The target is methionine synthase from Eubacteriales, and the sequence shown may be only one domain of it.

Target sequence: MQCFVADTVQVAARAMKMGAETLKPYLTGAGIESKGTVVIGTVAGDLHDIGKNLVRMMMESKGFEVIDLGVDVPEQKFLDVARENNAKLVCCSALLTTTMEAMARTVELIKNSDIADKVKIMVGGAPVTQRFSDSIGADCYTVDAVSAAEAAVKLVS

Starting binder, 63 residues: GREEKIERVLEFFRNLYYKHAGGKISEEAEIDLEYWLKHLRSILEYLDDEKLDKVYEWAIENQ

Co-folded model of the target and the binder:
């Protein structure tokens, strides 16, 4: 793999993600029944791509089809993609205290939308707490990849 | 035991991160790294002993 002249932190993050691929063979179970589509992303103004690859890996291991929107995702995009794909779950994360308000706006937009009764909303991220999650009306708060995947199964079953 | 193997795998990835980042990282990058490692710890704890051993051996071989 050729490395462009890039931020050393980005190169480091890529190396970790590539190394973590060694986990995939140990997570896939035989006969996993499809559980539907999950949309994941990091909220607007937040450029952190941290943990999403591990959350996705665990979600896929449980039978979910995961659409990863990336970072700096506008509130409307979470909604539009979820609607277009009949998503059962939207997972949004914020890794900065200053972007938690974007998370709140994302949750509010979806909860006031035409798909509000068809989709569940999960939130997470280093500054996010159970109290904050409750205050913005999210359906679930989780703190790590395994908890997120297990909660997702419960929310859509 | 399991806990020691989990800690060694986490240390491997932490060292990999610092190696590629040039040894010293910003406070923001440290927060990101620790959050990523929190996700990884959950997965390592999820694995049974046989699978954890294989991941551990891989980490040792690639140090």
């Amino acid at each position: 793999m050729q490395c462009f002249v890039a931020d050393t932190v980005q190169v480091a993050a890529r190396a970790m993600k590539m190394g973590a691929e060694t986990l995939k063979p140990y997570l896939t179970g035989a006969g996993i029944e499809s559980k539907g589509t999950v949309v994941i992303g990091t909220v607007a103004g937040d450029l952190h791509d941290i943990g999403k690859n591990l959350v996705r890996m665990m979600m896929e291991s449980k039978g979910f089809e995961v659409i990863d929107l990336g970072v700096d995702v506008p509130e409307q995009k979470f909604l539009d993609v979820a609607r277009e794909n009949n998503a059962k779950l939207v997972c949004c994360s914020a890794l900065l205290t200053t972007t938690m308000e974007a998370m709140a706006r994302t949750v509010e937009l979806i909860k006031n939308s035409d798909i509000a009764d068809k989709v569940k909303i999960m939130v997470g991220g280093a500054p996010v707490t159970q109290r904050f999650s409750d205050s913005i009306g999210a359906d679930c708060y989780t703190v790590d990849a395994v908890s997120a995947a297990e909660a997702a199964v419960k929310l859509v079953s | 035991g399991r806990e020691e193997k989990i800690e060694r795998v986490l240390e491997f990835f932490r060292n990999l991160y610092y190696k590629h980042a040039g040894g010293k990282i910003s406070e923001e990058a440290e927060i990101d790294l620790e959050y990523w490692l929190k996700h990884l710890r959950s997965i390592l704890e999820y694995l049974d002993d046989e699978k954890l051993d294989k991941v551990y051996e891989w980490a040792i071989e690639n140090q």

Structures and outcomes alike are computed here, not measured: the effect of each sequence change is inferred from how a structure prediction model rates the interface, and whether any of these designs really binds is unknown.

Were the binder to carry S42→R, K51→W and V55→W together, how would it fare against the target relative to the starting design, our first incumbent? Far worse, by prediction, so the incumbent stays. S42 sits on the binder's second helix, where it touches the target's D144 and V146 and its side chain hydrogen-bonds to the backbone of A145 and V146. K51 and V55, on the third helix, both lie against the target's Y26, and V55 also reaches L23. The model finds no placement it trusts for the variant, so no new contacts can be read. Perhaps the added bulk is hard to fit, since all three replacements are much larger, but the mutations come as a set and none can be blamed alone.

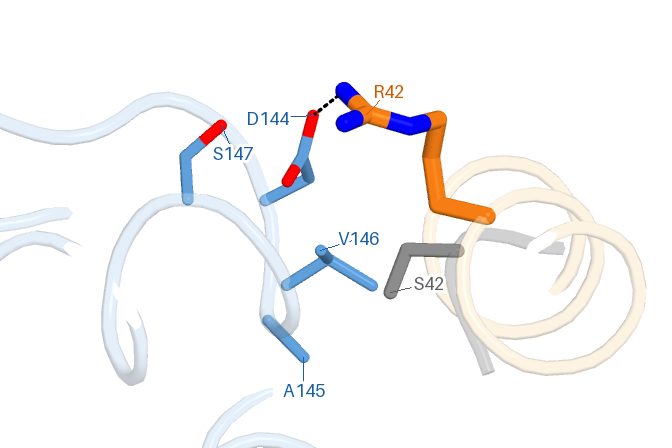
S42→R beside the target's D144, A145, V146 and S147, with the old side chain in gray, the new one in orange and the target's residues in blue. Only one of the repeated predictions is pictured each time, with dashes for its possible hydrogen bonds; the text goes by what most predictions agree on, which may be fewer bonds.

Where does a variant with L16→F, S42→D and Y46→L land relative to the incumbent? Far below it, the model predicts, and nothing is carried forward. In the incumbent, L16 on helix 1 rests on the target's A15. S42 makes the contacts we have just met. Y46, near the end of helix 2, covers the target's L27, M58 and V146 and hydrogen-bonds to K62. Again the variant has no reliable pose. One plausible factor is charge, because S42→D brings a negative side chain close to the target's own D144. The other two mutations may matter as much.

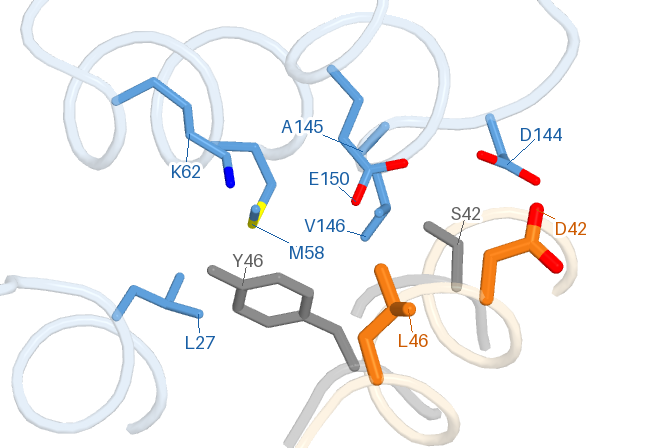
Y46→L and S42→D, with the variant laid onto the earlier design's pose, near the target's L27, M58, K62, D144, A145, V146 and E150.

If we introduce L40→F, should we expect the binder to improve? Yes, improvement is expected, and this single mutation is carried forward. L40 is on helix 2, and in the old design it only grazes the target's L23 and L54. Phenylalanine makes firm contact with both and adds G19. Nearby, the binder's V55 trades L23 for T22. The likely reason is size: a larger nonpolar side chain covers more of a nonpolar patch that leucine hardly reaches.

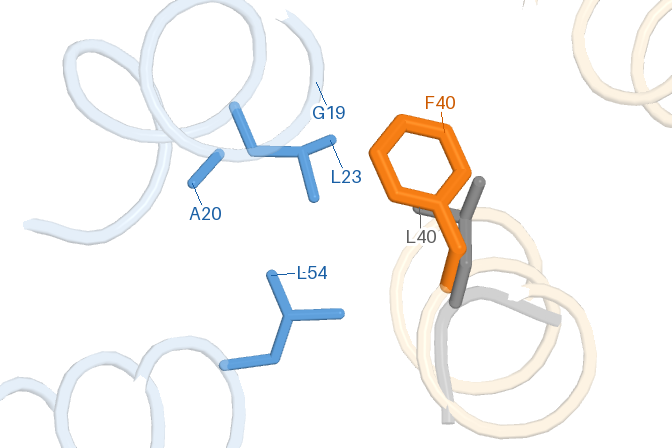
L40→F against the target's G19, A20, L23 and L54.

Does a variant with W36→Y, F40→M and S42→M bind the target less well than the incumbent, which now has F40? Yes, far less well by prediction, and the incumbent is kept. All three positions are on helix 2. W36 lies over the target's M16, G19, I50 and L54; F40 covers G19, L23 and L54; S42 touches D144 and V146 and hydrogen-bonds to the backbone of V146. With no confident pose to inspect, we cannot say which contacts survive. Methionine's side chain cannot replace serine's hydrogen bond, which may contribute, but the three changes are not separated.

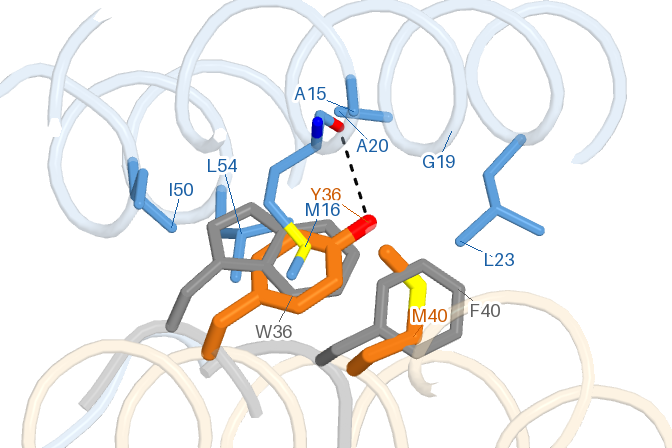
W36→Y and F40→M near the target's A15, M16, G19, A20, L23, I50 and L54.

Does Y35→W, on its own, weaken or strengthen the association of the binder with the target? It weakens it badly, according to the model, so Y35 remains. This helix 2 tyrosine touches the target's I50, L95, G125 and A126, and its side chain hydrogen-bonds to the backbone of G125. The tryptophan variant gives no dependable pose. Both residues are aromatic, so aromaticity alone is evidently not enough here. Tryptophan is bulkier and lacks tyrosine's hydroxyl, and either difference could be the cause.

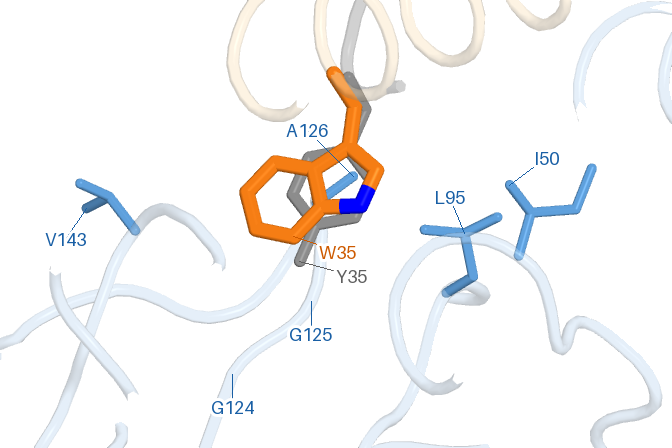
Y35→W beside the target's I50, L95, G124, G125, A126 and V143.

Is D32→E an upgrade over the incumbent for binding? No, it is predicted to be a sideways move, and the incumbent keeps its aspartate. Position 32 is on the early part of helix 2, where D32 rests on the target's I50. Glutamate, with the same charge and a longer side chain, still touches I50 while also contacting H48 and hydrogen-bonding to it. The binder's E28 gains a hydrogen bond to H48 as well. That looks like a richer interface, yet the prediction stays level, and the contacts do not explain why.

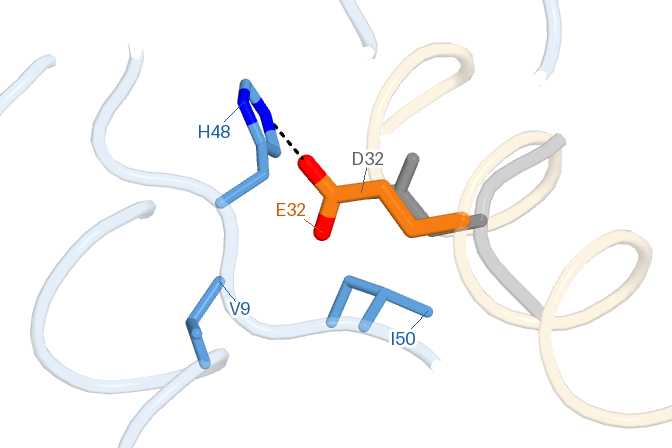
D32→E near the target's V9, H48 and I50.

Were the binder to carry Y46→W alone, how would it compare with the incumbent? Much worse, the model expects, and the tyrosine stays. Y46 packs against the target's L27, M58, K62 and V146, and also hydrogen-bonds to K62. No trustworthy pose emerges for tryptophan. Because this is a single mutation, the predicted drop belongs to it. Tryptophan keeps an aromatic surface but is larger and has no hydroxyl, so a poorer fit at this spot is a reasonable inference.

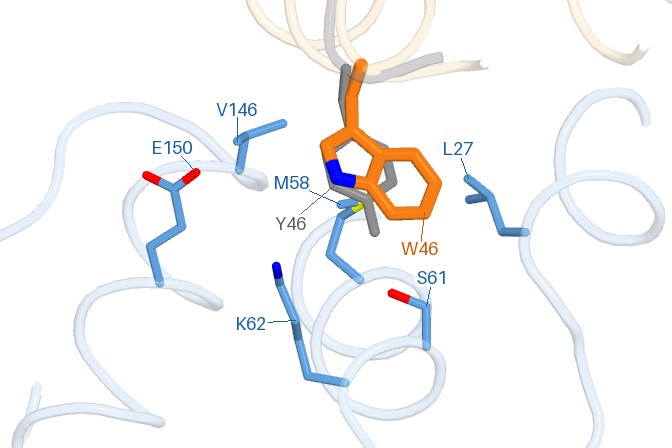
Y46→W among the target's L27, M58, S61, K62, V146 and E150.

Where does a variant combining E28→D, H39→Y and I43→P land relative to the incumbent? Well below it, by prediction, and it is set aside. All three residues are on helix 2. E28 has no lasting contact with the target in this incumbent. H39 touches G51, L54, D144 and A145 and hydrogen-bonds to the backbone of A145, while I43 fills in against L23, L27, L54, M58 and A145. The variant's pose is too uncertain to read. Proline is generally a poor fit inside a helix, which makes I43→P a natural suspect, though not a proven one.

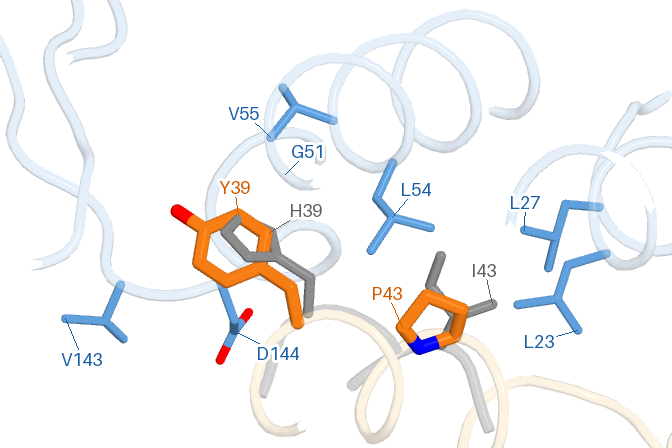
H39→Y and I43→P near the target's L23, L27, G51, L54, V55, V143 and D144.

If we introduce L16→M, E28→Q and K51→V, should we expect improvement? No, expect a steep decline, and the incumbent is unchanged. This time the contacts can be read. On helix 1, the new methionine keeps the target's A15 but loses M18. On helix 2, Q28 picks up L96, and on helix 3, V51 still touches Y26. Elsewhere, the binder's H20 loses R14 and its hydrogen bond to the backbone of A15, and V55 loses T22. These losses fit a weaker interface, but they seem modest for so large a predicted drop. K51→V also removes a positive charge, which may matter.

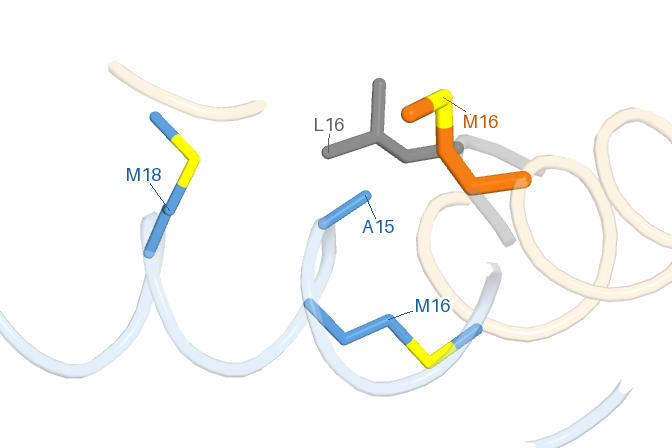
L16→M beside the target's A15, M16 and M18.

Does W36→F make the binder attach less well than the incumbent? No, it is predicted to bind better, and F36 is carried forward. The tryptophan on helix 2 covers the target's M16, G19, I50 and L54. Phenylalanine keeps all of these except G19, and adds A20 and G51. On helix 1, the binder's F13 and L16 both move from the target's M18 to its M16, and F13 also gains A20, while H20 loses R14. A smaller ring, still aromatic and nonpolar, probably lets the neighboring side chains settle better.

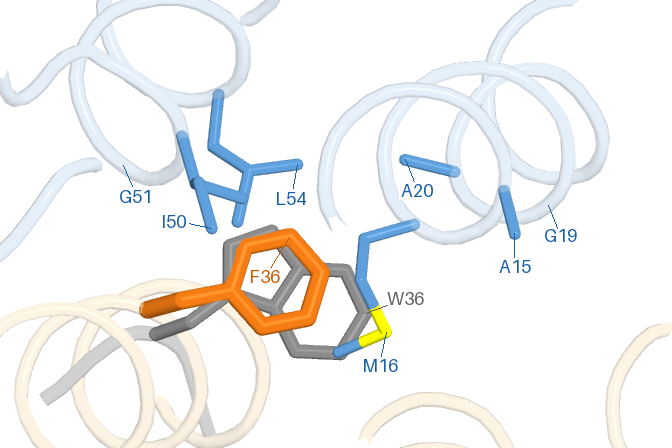
W36→F against the target's A15, M16, G19, A20, I50, G51 and L54.

Does a variant with A29→G, D32→E and H39→N weaken or strengthen the association? It strengthens it, the model predicts, and all three mutations join the incumbent. Each is on helix 2. Position 29 has no steady contact before or after. E32 keeps H48, I50 and L95 and gains a hydrogen bond to H48. N39 gives up G51 but retains L54, D144, A145 and the hydrogen bond to A145's backbone; meanwhile G51 passes from the binder's F36 to its Y35. Asparagine is smaller than histidine yet still polar, which may suit this spot. D32→E alone was neutral in an earlier background, but the gain cannot be assigned to any one change.

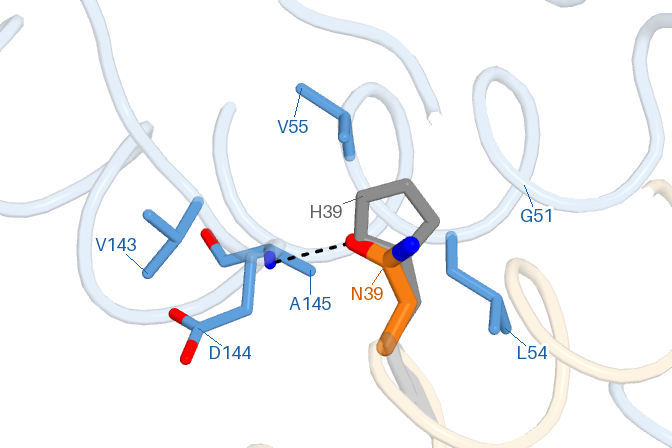
H39→N near the target's G51, L54, V55, V143, D144 and A145.

Is the combination of H20→M, N39→S and L44→K an upgrade over this incumbent? No, it is predicted to be a severe downgrade, and none of it is kept. H20, on helix 1, touches the target's V11, A12 and A15. N39 makes the contacts just described, and L44, further along helix 2, only brushes L23. The model offers no pose firm enough to interpret. Placing a charged lysine near nonpolar L23 could be costly, but the other two changes could be responsible instead.

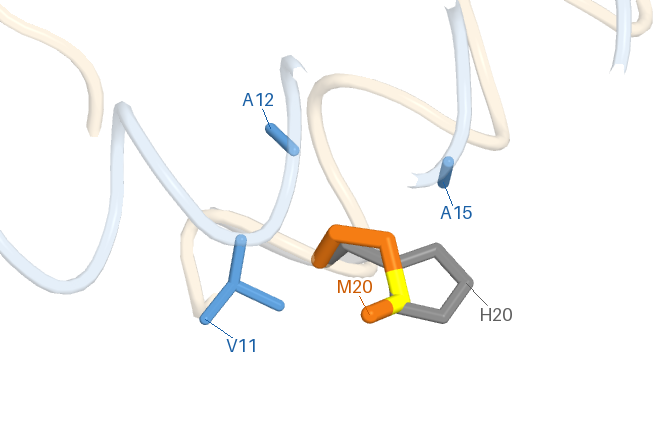
H20→M beside the target's V11, A12 and A15.

Were the binder to carry only K51→T, how would it fare? Far worse than the incumbent, by prediction, so the lysine stays. K51, at the start of helix 3, lies against the target's Y26. Threonine makes no steady contact with the target, and the binder's F13 also loses A20. Threonine is shorter and uncharged, so lost reach is the simplest inference. Still, the earlier variant with V51 kept Y26 and also did badly, so that contact may not be the whole story.

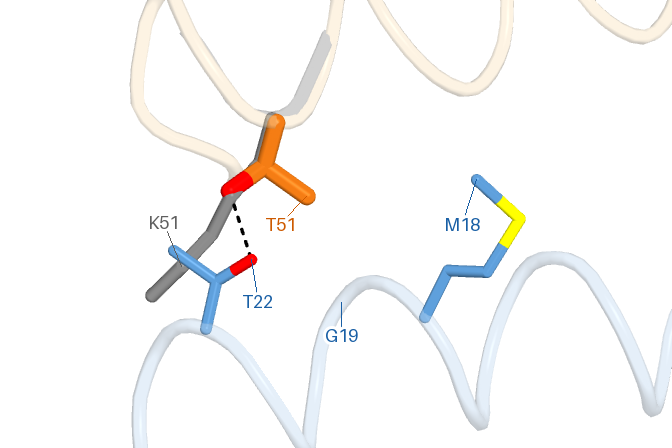
K51→T near the target's M18, G19 and T22, with the old binder laid onto the new pose.

Where does a variant with E32→Q, I43→L and Y46→F land? Far below the incumbent in the model's estimate, and it goes no further. On helix 2, E32 hydrogen-bonds to the target's H48 and touches I50 and L95. I43 packs among L23, L27, L54, M58 and A145, and Y46 covers L27, M58 and V146 while hydrogen-bonding to K62. The replacements are close in size, yet no confident pose appears. Phenylalanine lacks the hydroxyl needed for the bond to K62, a likely contributor among three entangled changes.

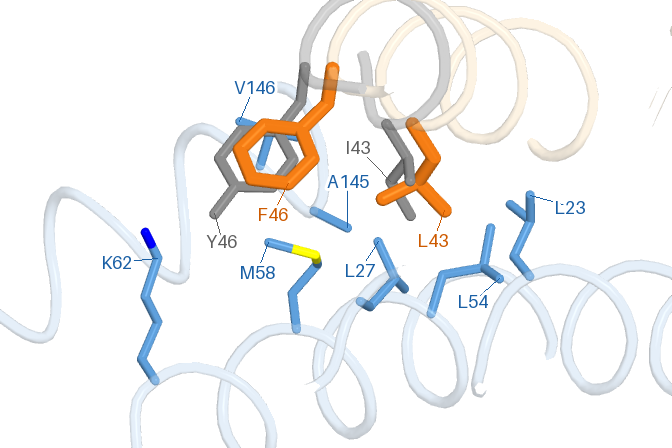
I43→L and Y46→F among the target's L23, L27, L54, M58, K62, A145 and V146.

If we introduce L33→W, should we expect the binder to improve? No, expect a decline, though not a drastic one, and L33 stays. This helix 2 leucine only skims the target's M16. Tryptophan packs on it properly, and the binder's E32 now touches it too. But F13 and L16 shift from M16 to M18, and F13 loses A20. The larger side chain seems to gain its own contact by displacing its neighbors.

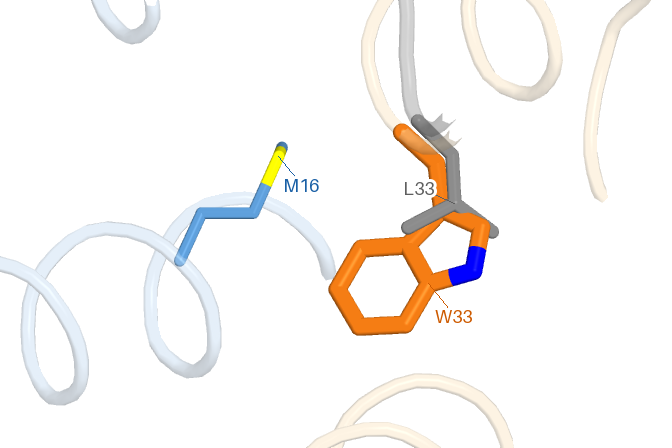
L33→W beside the target's M16.

Does a variant with L16→Q, E28→R and V55→I bind less well than the incumbent? Yes, far less well by prediction, and the incumbent stands. Q16 loses the target's A15 and M16 and touches M18 instead. R28 keeps L96 but loses H48, including the hydrogen bond that E28 makes. I55 keeps Y26 and adds T22. Around them, F13 swaps M16 and A20 for M18, Y17 loses I50, and F40 gains G19. Polar glutamine is a doubtful substitute for leucine on a nonpolar surface, but the three effects are not isolated.

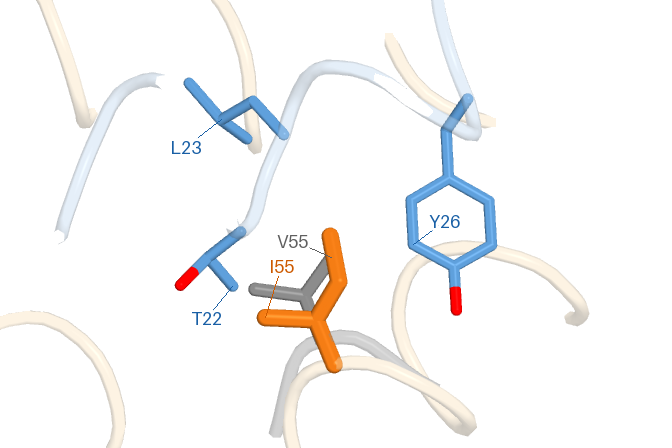
V55→I near the target's T22, L23 and Y26.

The best design overall is therefore the incumbent carrying L40→F, W36→F, A29→G, D32→E and H39→N, predicted to be far better than the start.

Final binder: GREEKIERVLEFFRNLYYKHAGGKISEEGEIELEYFLKNFRSILEYLDDEKLDKVYEWAIENQ

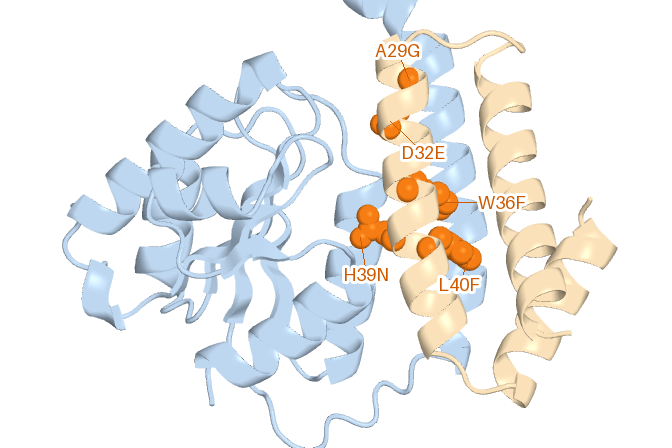
The whole final complex, with the target in pale blue, the binder in pale orange and the side chains that differ from the start as orange spheres.

So what does this target want from a binder, as far as the predictions show? Mostly, it wants a well-fitted nonpolar face on helix 2. Phenylalanine is favored at 36 and 40, over the target's M16, A20, L23, I50 and L54, and each gain comes from a single mutation. I43 extends that face, and both variants that change it fare badly, though always with other changes present.

At the edges, the predictions favor side chains that are both shaped and polar. Y35 and Y46 should stay tyrosine, since tryptophan alone is costly at either place. Serine at 42 and asparagine at 39 reach the backbone around A145 and V146; larger residues at 42 appear only in failing groups. An acidic residue at 32 suits H48, with aspartate and glutamate level when compared directly.

On helix 1, F13, L16, Y17 and H20 line the target's first helix, and every group that alters L16 does poorly. On helix 3, keep K51 against Y26, as threonine alone is costly.

What to avoid is extra bulk where the fit is already close, as with tryptophan at 33, and the assumption that more contacts always mean a better predicted binder.